The target is a CTCK domain-containing protein from Pocillopora, possibly just one domain of it.

Target sequence: MKTPVQHIAIFSQKPGPSSGNCLLNKGKFDYIKTKENCTSRIKYQHNTCRGTCESTSTSTYGETGLDSFCACCQPSVGKLWTATLDCPNNEVRSTNFFEIRACRCRQFKCVSEQDKSGMEEINEKGQVVDINQQSVGRRRRR

Starting minibinder sequence: PIPEIVKFIKDYGKRNVPKNEVHFVDFTFIDPDGTKIYANSMIVKDKKGEITFRAKLYGDKPILQ

Co-folded model of the target and the binder:
């Protein structure tokens, strides 16, 4: 851990099989139907992750008073499909469909305990995006 | 540290994610003064082998440089 890499040191949890009480729940094998009344040409497997995960909170001194991590049963691995949709007015569109293939308890900072100040979402180009929205105003310098 | 974080996640995806798969991976990055930046990442490799990702970053800030 000498100076050349002290800007960034990395720990990661490697994606792997589900652990604990978080399991893959296989759902229906069915067409995709969108709000725009588009329907896929073939059926896809609609899975969910279901289960419980341990979260922790620990009393501490100082300004925060609490050291917490939340955990949710969430997808860890999925398959990406490109689905062809038939839409009204004989339009044809395509969409991505993510088939969940594995689940695990993922740990993250509790949002309800701490506001989202300082939370940012980035993409592979280093651009900051709004939560659930693409940022088109990339001219703001940070 | 955004450029370093982006490079790390992209390299991770190239090495560890098969084509047509989505992996959700959580990383912890640490600055020299001990400040932690957590990244909840969704990493996608398409059928052509190209990596895209979204990562929610949070921690003690800042994200300058």
């Amino acid at each position: 851990m000498k100076t050349p890499v002290q800007h960034i040191a990395i720990f990661s949890q490697k994606p792997g099989p589900s652990s604990g009480n978080c399991l893959l729940n296989k759902g229906k094998f069915d067409y995709i139907k969108t709000k725009e009344n588009c329907t896929s040409r073939i059926k896809y497997q609609h899975n969910t992750c279901r289960g419980t995960c341990e979260s922790t909170s620990t009393s501490t001194y100082g300004e925060t008073g609490l050291d917490s991590f939340c955990a949710c049963c969430q997808p860890s691995v999925g398959k990406l499909w490109t689905a062809t949709l038939d839409c009204p007015n004989n339009e044809v569109r395509s969409t991505n469909f993510f088939e969940i293939r594995a689940c695990r308890c993922r740990q993250f900072k509790c949002v309800s305990e701490q506001d989202k100040s300082g939370m940012e979402e980035i993409n592979e180009k280093g651009q900051v995006v709004d939560i659930n929205q693409q940022s088109v105003g990339r001219r703001r310098r940070r | 540290p955004i450029p370093e974080i982006v490079k790390f996640i992209k390299d991770y995806g190239k090495r560890n994610v098969p084509k047509n798969e989505v992996h959700f991976v959580d990383f912890t990055f640490i600055d020299p003064d001990g400040t932690k930046i957590y990244a909840n990442s969704m990493i996608v490799k398409d059928k052509k082998g190209e990596i895209t990702f979204r990562a929610k970053l949070y921690g003690d800030k800042p994200i300058l440089q």

All structures and binding outcomes here are computed predictions, not measurements.

The first candidate makes D31L and P32S in the starting design. Binder Asp31 grazes target His7 and Ile8, and Pro32 rests against target Gln6 and His7. On a quick pass, the pair seems binding-neutral in the prediction. Leu31 meets Ile8, and Ser32, which has the amide hydrogen proline lacks, forms a backbone hydrogen bond with His7. The starting design remains the parent, the best design so far.

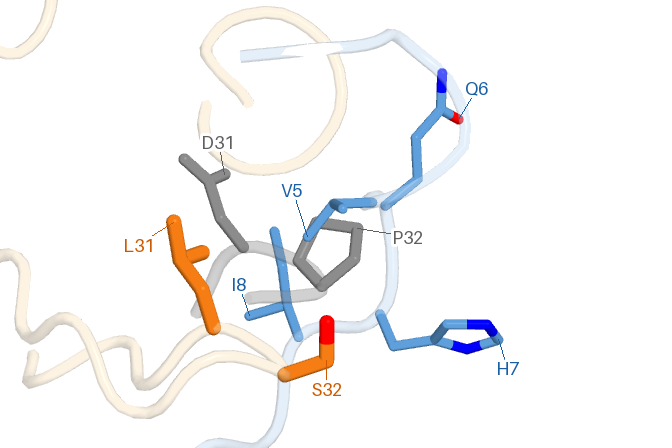
D31L and P32S beside target Val5, Gln6, His7 and Ile8, with old side chains gray, new ones orange and target residues blue. These views use one predicted model apiece and draw its polar contacts as dashes; some don't hold up in repeat predictions, and the text doesn't count them.

S41T and K48N change binder Ser41, which brushes target Arg106, and Lys48, a loop residue with no lasting target contact. The substitutions are predicted to be neutral with respect to affinity. Thr41 and Asn48 stay just as peripheral, which probably explains it. Neither is kept.

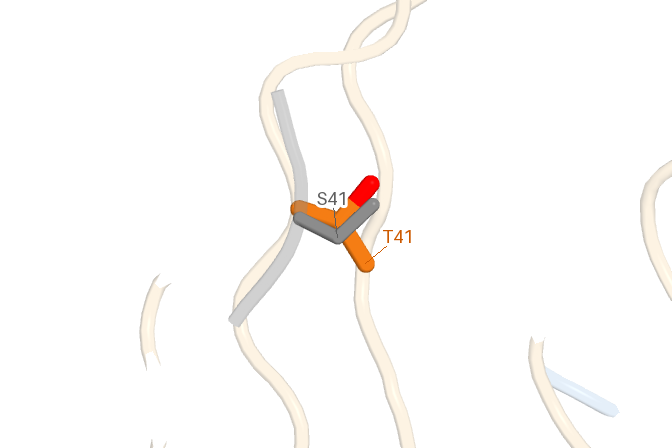
S41T, with no target residue close enough to draw.

I30M and L57Y alter separate binder strands. Ile30 pairs its backbone with target Ala9 and lies against Phe11, while Leu57 pairs with target Glu120 and touches Ile122. For this variant, we'd expect weaker binding than the parent's. Tyr57 keeps its contacts and adds a hydrogen bond to Glu120, but Met30 trades its partners for target Ile10. The lost strand pairing may be the cost, though neither edit is tested alone. Both are dropped.

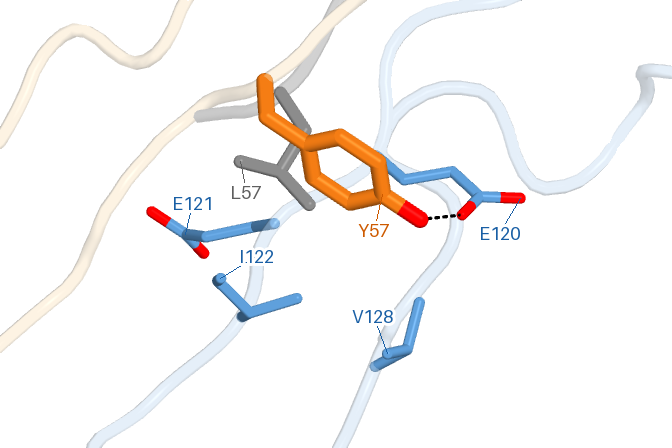
L57Y with target Glu120, Glu121, Ile122 and Val128.

The next candidate combines V25L, D26S and P32L. Binder Val25 touches target Pro15, Asp26 has a salt bridge to target Arg106 and a backbone bond to Gln13, and Pro32 meets target Gln6 and His7. In this variant, the modelled bond with the target is weaker than in the parent. All the edited positions lose their firm contacts, and nearby binder residues slip off target Ile10 and Phe11. Removing the acid opposite Arg106 is a plausible cause, and the parent stays.

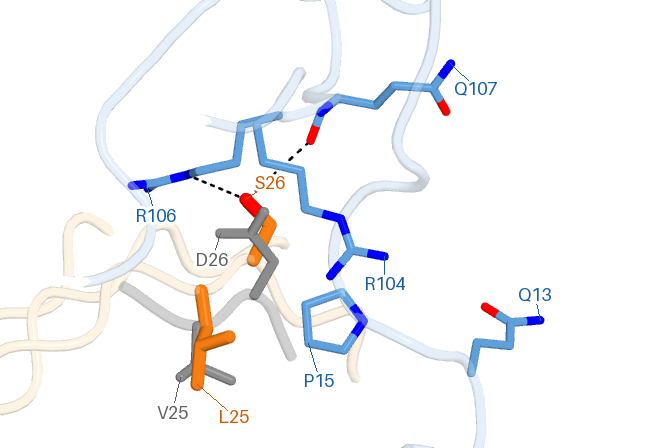
D26S and V25L near target Gln13, Pro15, Arg104, Arg106 and Gln107.

N40L comes with F53L. Binder Asn40 skims target Arg106, Gln107 and Phe108, while Phe53 lies along target Ile122, Asn123 and Glu124, hydrogen-bonding to Glu124 through its backbone. The variant's predicted affinity, set against the parent, comes out far behind. No reliable bound arrangement emerges, so there are no new contacts to read. Leucine may be a poor stand-in for the broad ring, or for the polar Asn40. Both edits are discarded.

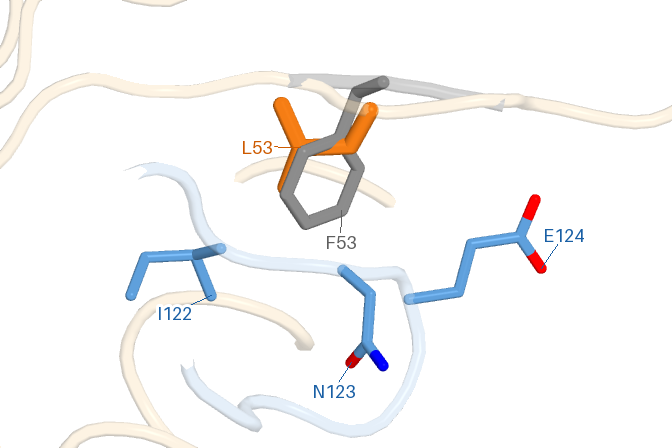
F53L beside target Ile122, Asn123 and Glu124.

I2A and N20D replace binder Ile2, which touches target Ile122, and Asn20, whose backbone pairs with target Leu80. The edits likely make the binder neither tighter nor looser in the model. Ala2 loses its contact, and Asp20 exchanges the backbone bond for a salt bridge with target Lys79. Gains and losses may cancel, and the parent is unchanged.

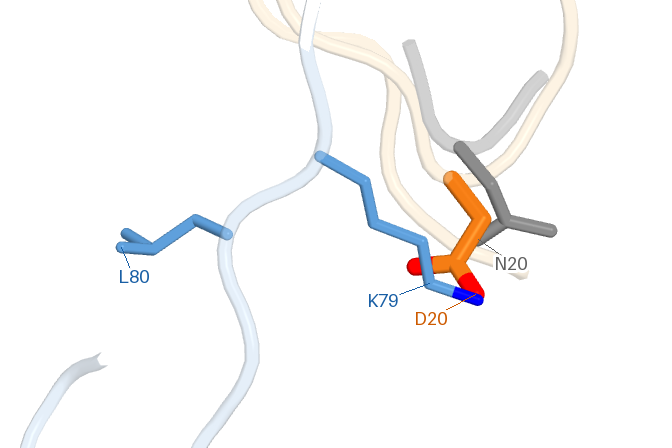
N20D next to target Lys79 and Leu80.

N40S, A55L and L57R are tried together. Binder Asn40 lightly contacts target Arg106 to Phe108, Ala55 pairs with the backbone of target Ile122, and Leu57 pairs with target Glu120 while touching Ile122. On a quick pass, the set seems to hurt predicted binding badly. The model cannot place the binder with confidence. Crowding at 55 or a charge beside Ile122 could disturb the strand pairing, but the loss of Asn40 is also a suspect. None is kept.

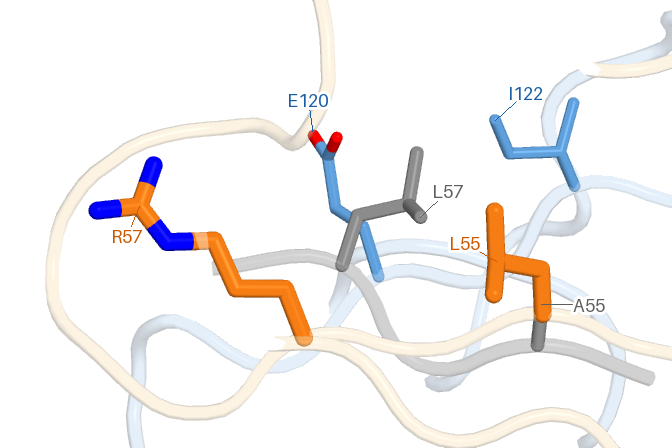
L57R and A55L with target Glu120 and Ile122.

Another candidate carries V22W, T28V and L57Y. Binder Val22 pairs with target Gly78 and touches Phe98, Thr28 pairs with target Phe11, and Leu57 sits at target Glu120 and Ile122. The substitutions enhance predicted affinity for the target. Trp22 keeps the backbone bond, spreads across target Pro75, Gly78, Lys79, Leu80, Phe98, Glu99 and Ile100, and hydrogen-bonds to the Lys79 backbone. Val28 pairs with target Ala9 and leans on Phe11, while Tyr57 covers Glu120 and Ile122. Filling a largely hydrophobic patch with the indole ring is the likeliest reason, though it is not isolated. This candidate becomes the parent.

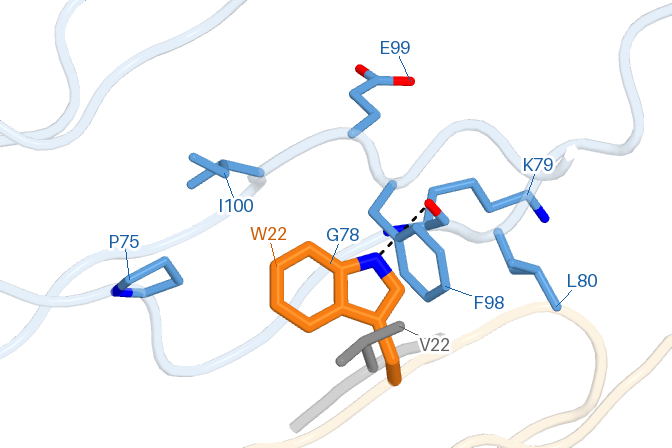
V22W among target Pro75, Gly78, Lys79, Leu80, Phe98, Glu99 and Ile100.

W22A, I30Q and I63F follow. Binder Trp22 fills the patch around target Phe98, Ile30 now pairs with target His7, and Ile63 has no steady partner. For this variant, we'd expect much weaker binding than the parent's. Ala22 retains only the Gly78 bond and the Phe98 contact, Gln30 loses its pairing, and Phe63 stays clear of the target. Emptying the patch probably accounts for much of the drop, and the parent stands.

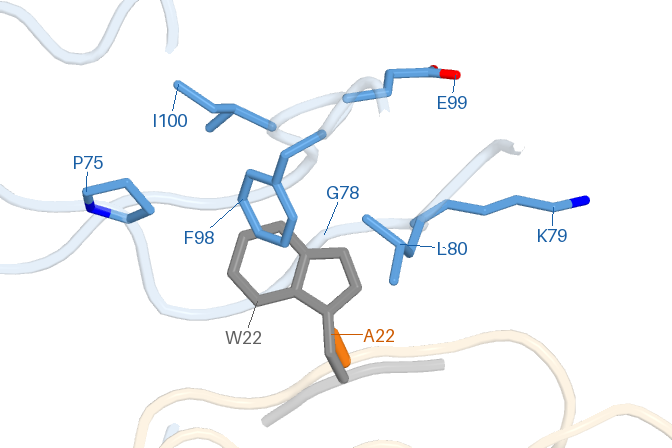
W22A among target Pro75, Gly78, Lys79, Leu80, Phe98, Glu99 and Ile100.

F24M is paired with G59S. The backbone of binder Phe24 bonds to target Ser76 and Arg104, and the residue rests against Arg106; Gly59 makes no lasting contact. In this variant, the computed bond with the target is stronger than in the parent. Met24 keeps the Ser76 pairing and settles against target Pro75, while Ser59 remains off the interface. Elsewhere, binder Phe53 regains backbone pairing with target Glu124, and Lys56 meets target Glu121. Flexible methionine may fit better beside Trp22, but the contacts do not settle the cause. Both edits pass into the new parent.

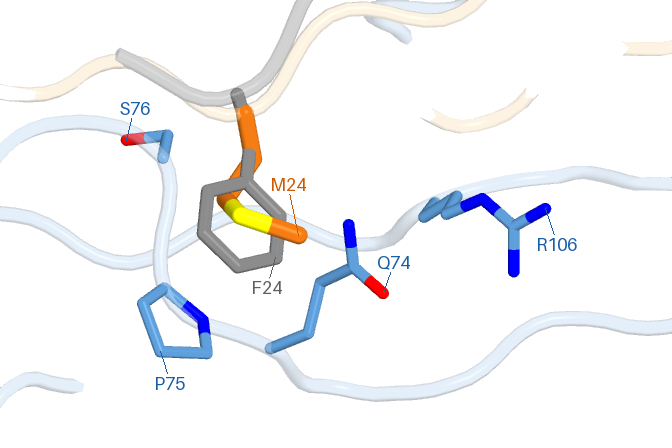
F24M with target Gln74, Pro75, Ser76 and Arg106.

V28A and A55P change binder Val28, now only skimming target Ile8 to Ile10, and Ala55, which pairs with target Ile122. The variant's predicted affinity comes out behind the parent's. Ala28 just grazes target Phe11, Pro55 loses contact, and the binder shifts, with its Val6 and Thr52 leaving target Glu124. Proline cannot donate a backbone hydrogen bond, so it probably disrupts the strand pairing. The edits are dropped.

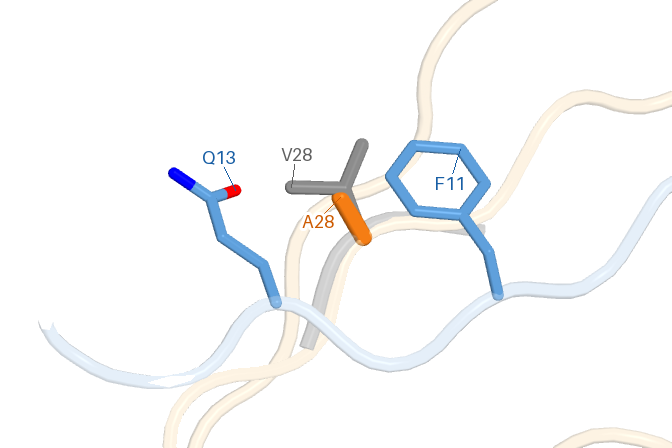
V28A near target Phe11 and Gln13, with the old binder laid onto the new pose.

K10T and V25T replace binder Lys10, which lies against target Glu124, and Val25, now in slight contact with target Phe11. The model suggests they leave the binder neither tighter nor looser. Thr10 still reaches Glu124, and Thr25 only brushes target Gln13 and Arg106. A positive charge at 10 appears dispensable, and the parent stays.

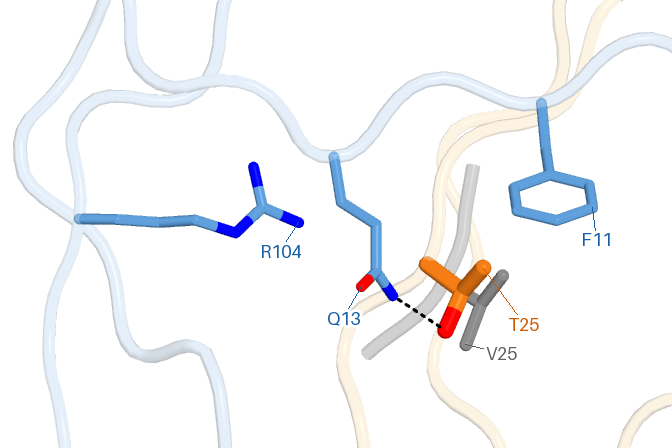
V25T near target Phe11, Gln13 and Arg104.

E21D and K56M involve binder Glu21, which skims target Val77 to Leu80, and Lys56, which touches target Glu121. On a quick pass, the pair seems neutral for predicted binding. Asp21 is equally marginal, and Met56 turns to target Met119, perhaps swapping one modest contact for another. Neither is carried forward.

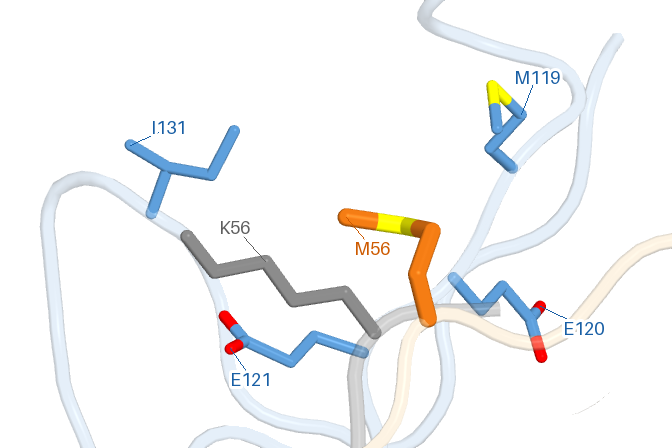
K56M with target Met119, Glu120, Glu121 and Ile131.

W22L comes with N40E. Binder Trp22 spans the patch from target Pro75 to Ile100, and Asn40 now rests against target Arg106. The substitutions sharply reduce predicted affinity, and no dependable complex is modelled. Leucine lacks the indole's breadth and its hydrogen-bond donor, which would fit the result with alanine, although Glu40 may contribute. The parent is retained.

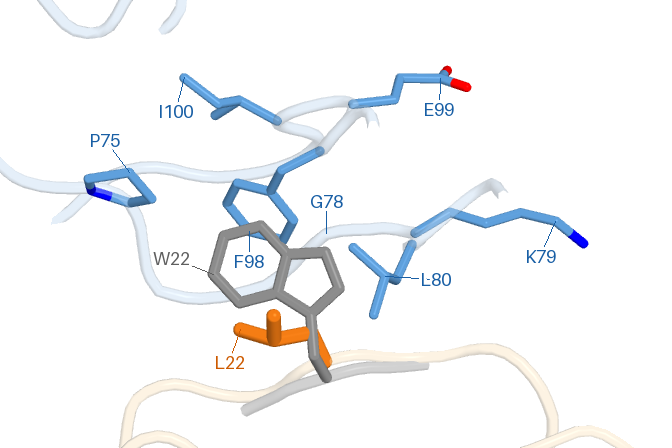
W22L among target Pro75, Gly78, Lys79, Leu80, Phe98, Glu99 and Ile100.

K10H, Y12W and M42Y alter binder Lys10, Tyr12 and Met42, which touch target Glu124, Phe11 and Phe98 respectively. For this variant, we'd expect far weaker binding than the parent's. His10 and Trp12 lose contact, Tyr42 leaves Phe98 to hydrogen-bond with the target Pro75 backbone, and binder Val44 comes off target Leu80. The new polar bond probably cannot repay the lost hydrophobic packing. All are discarded.

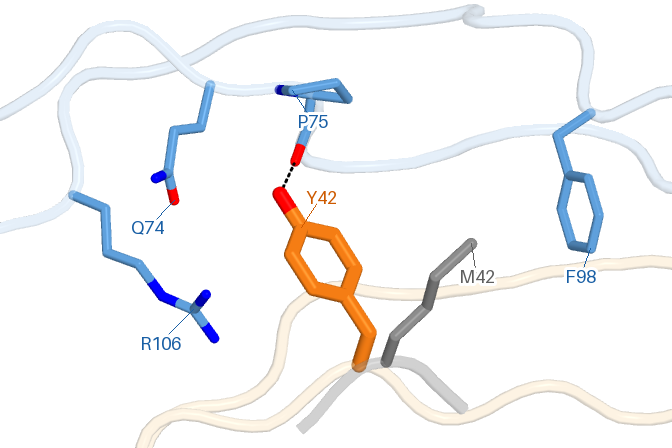
M42Y with target Gln74, Pro75, Phe98 and Arg106.

V25D and I30T change binder Val25, which grazes target Phe11, and Ile30, now loosely beside target Gln6 to Ile8. In this variant, the predicted bond with the target is stronger than in the parent. Asp25 only brushes target Arg104 and Arg106, and Thr30 skims target Ile8 and Ala9. Nearby, binder Met24 and Ser41 engage Arg106, and Asn40 hydrogen-bonds to the target Gln107 backbone. Extra negative charge near the arginines may help, but the edited residues' own contacts explain little. This candidate becomes the parent.

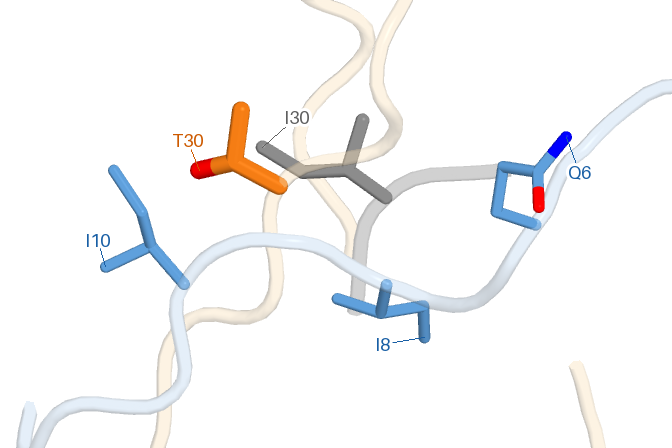
I30T near target Gln6, Ile8 and Ile10.

F29L and F53L replace binder Phe29, which sits against target Ile8, and Phe53, which runs along target Ile122 to Glu124. The variant's computed affinity comes out far behind the parent's, and the binder has no trustworthy placement. Both candidates containing F53L behave this way, suggesting that the ring matters, though each carries a second edit. The parent stays.

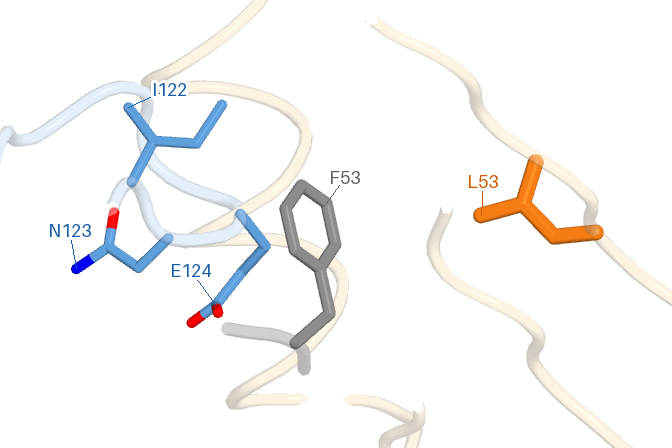
F53L beside target Ile122, Asn123 and Glu124, with the variant laid onto the earlier design's pose.

The best design overall carries V22W, F24M, V25D, T28V, I30T, L57Y and G59S. It is predicted to bind far better than the starting design, with a confidently modelled interface.

Final sequence: PIPEIVKFIKDYGKRNVPKNEWHMDDFVFTDPDGTKIYANSMIVKDKKGEITFRAKYYSDKPILQ

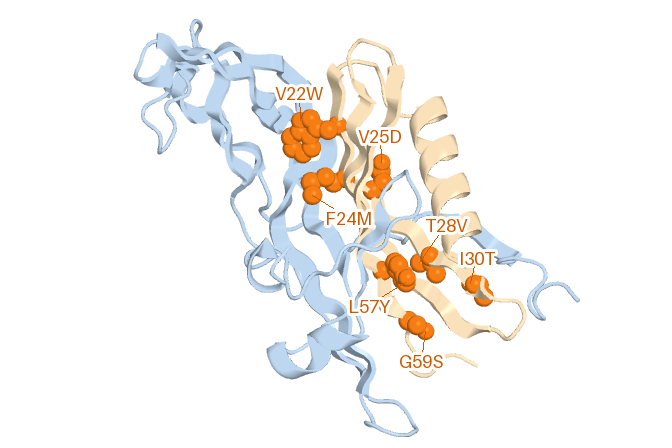
The whole final complex, with the target pale blue, the binder pale orange and side chains that differ from the start as orange spheres.

The predictions favor a binder that pairs its strands with two stretches of target backbone: binder positions 20, 22 and 24 with target Leu80, Gly78 and Ser76, and positions 53, 55 and 57 with target Glu124, Ile122 and Glu120. In the first stretch, they favor tryptophan at 22 to cover the patch around target Phe98, supported by the nonpolar Met24, Met42 and Val44. In the second, they favor phenylalanine at 53, a small residue with a free backbone amide at 55, and tyrosine or leucine at 57 against target Ile122. Near target Arg104 and Arg106 they favor acids, with binder Asp26 forming the salt bridges and Asp25 alongside, and Asn40 is best left to bond with target Gln107.

The changes to avoid are shrinking the aromatics at binder positions 22 and 53, putting proline or bulk at 55, removing the acid at 26, and trading hydrophobic contacts at 12 and 42 for larger rings. Since edits always came in groups, these are inferences about individual positions. Binder positions 21, 31, 41, 48 and 56 appear to tolerate the replacements tried, with no predicted gain.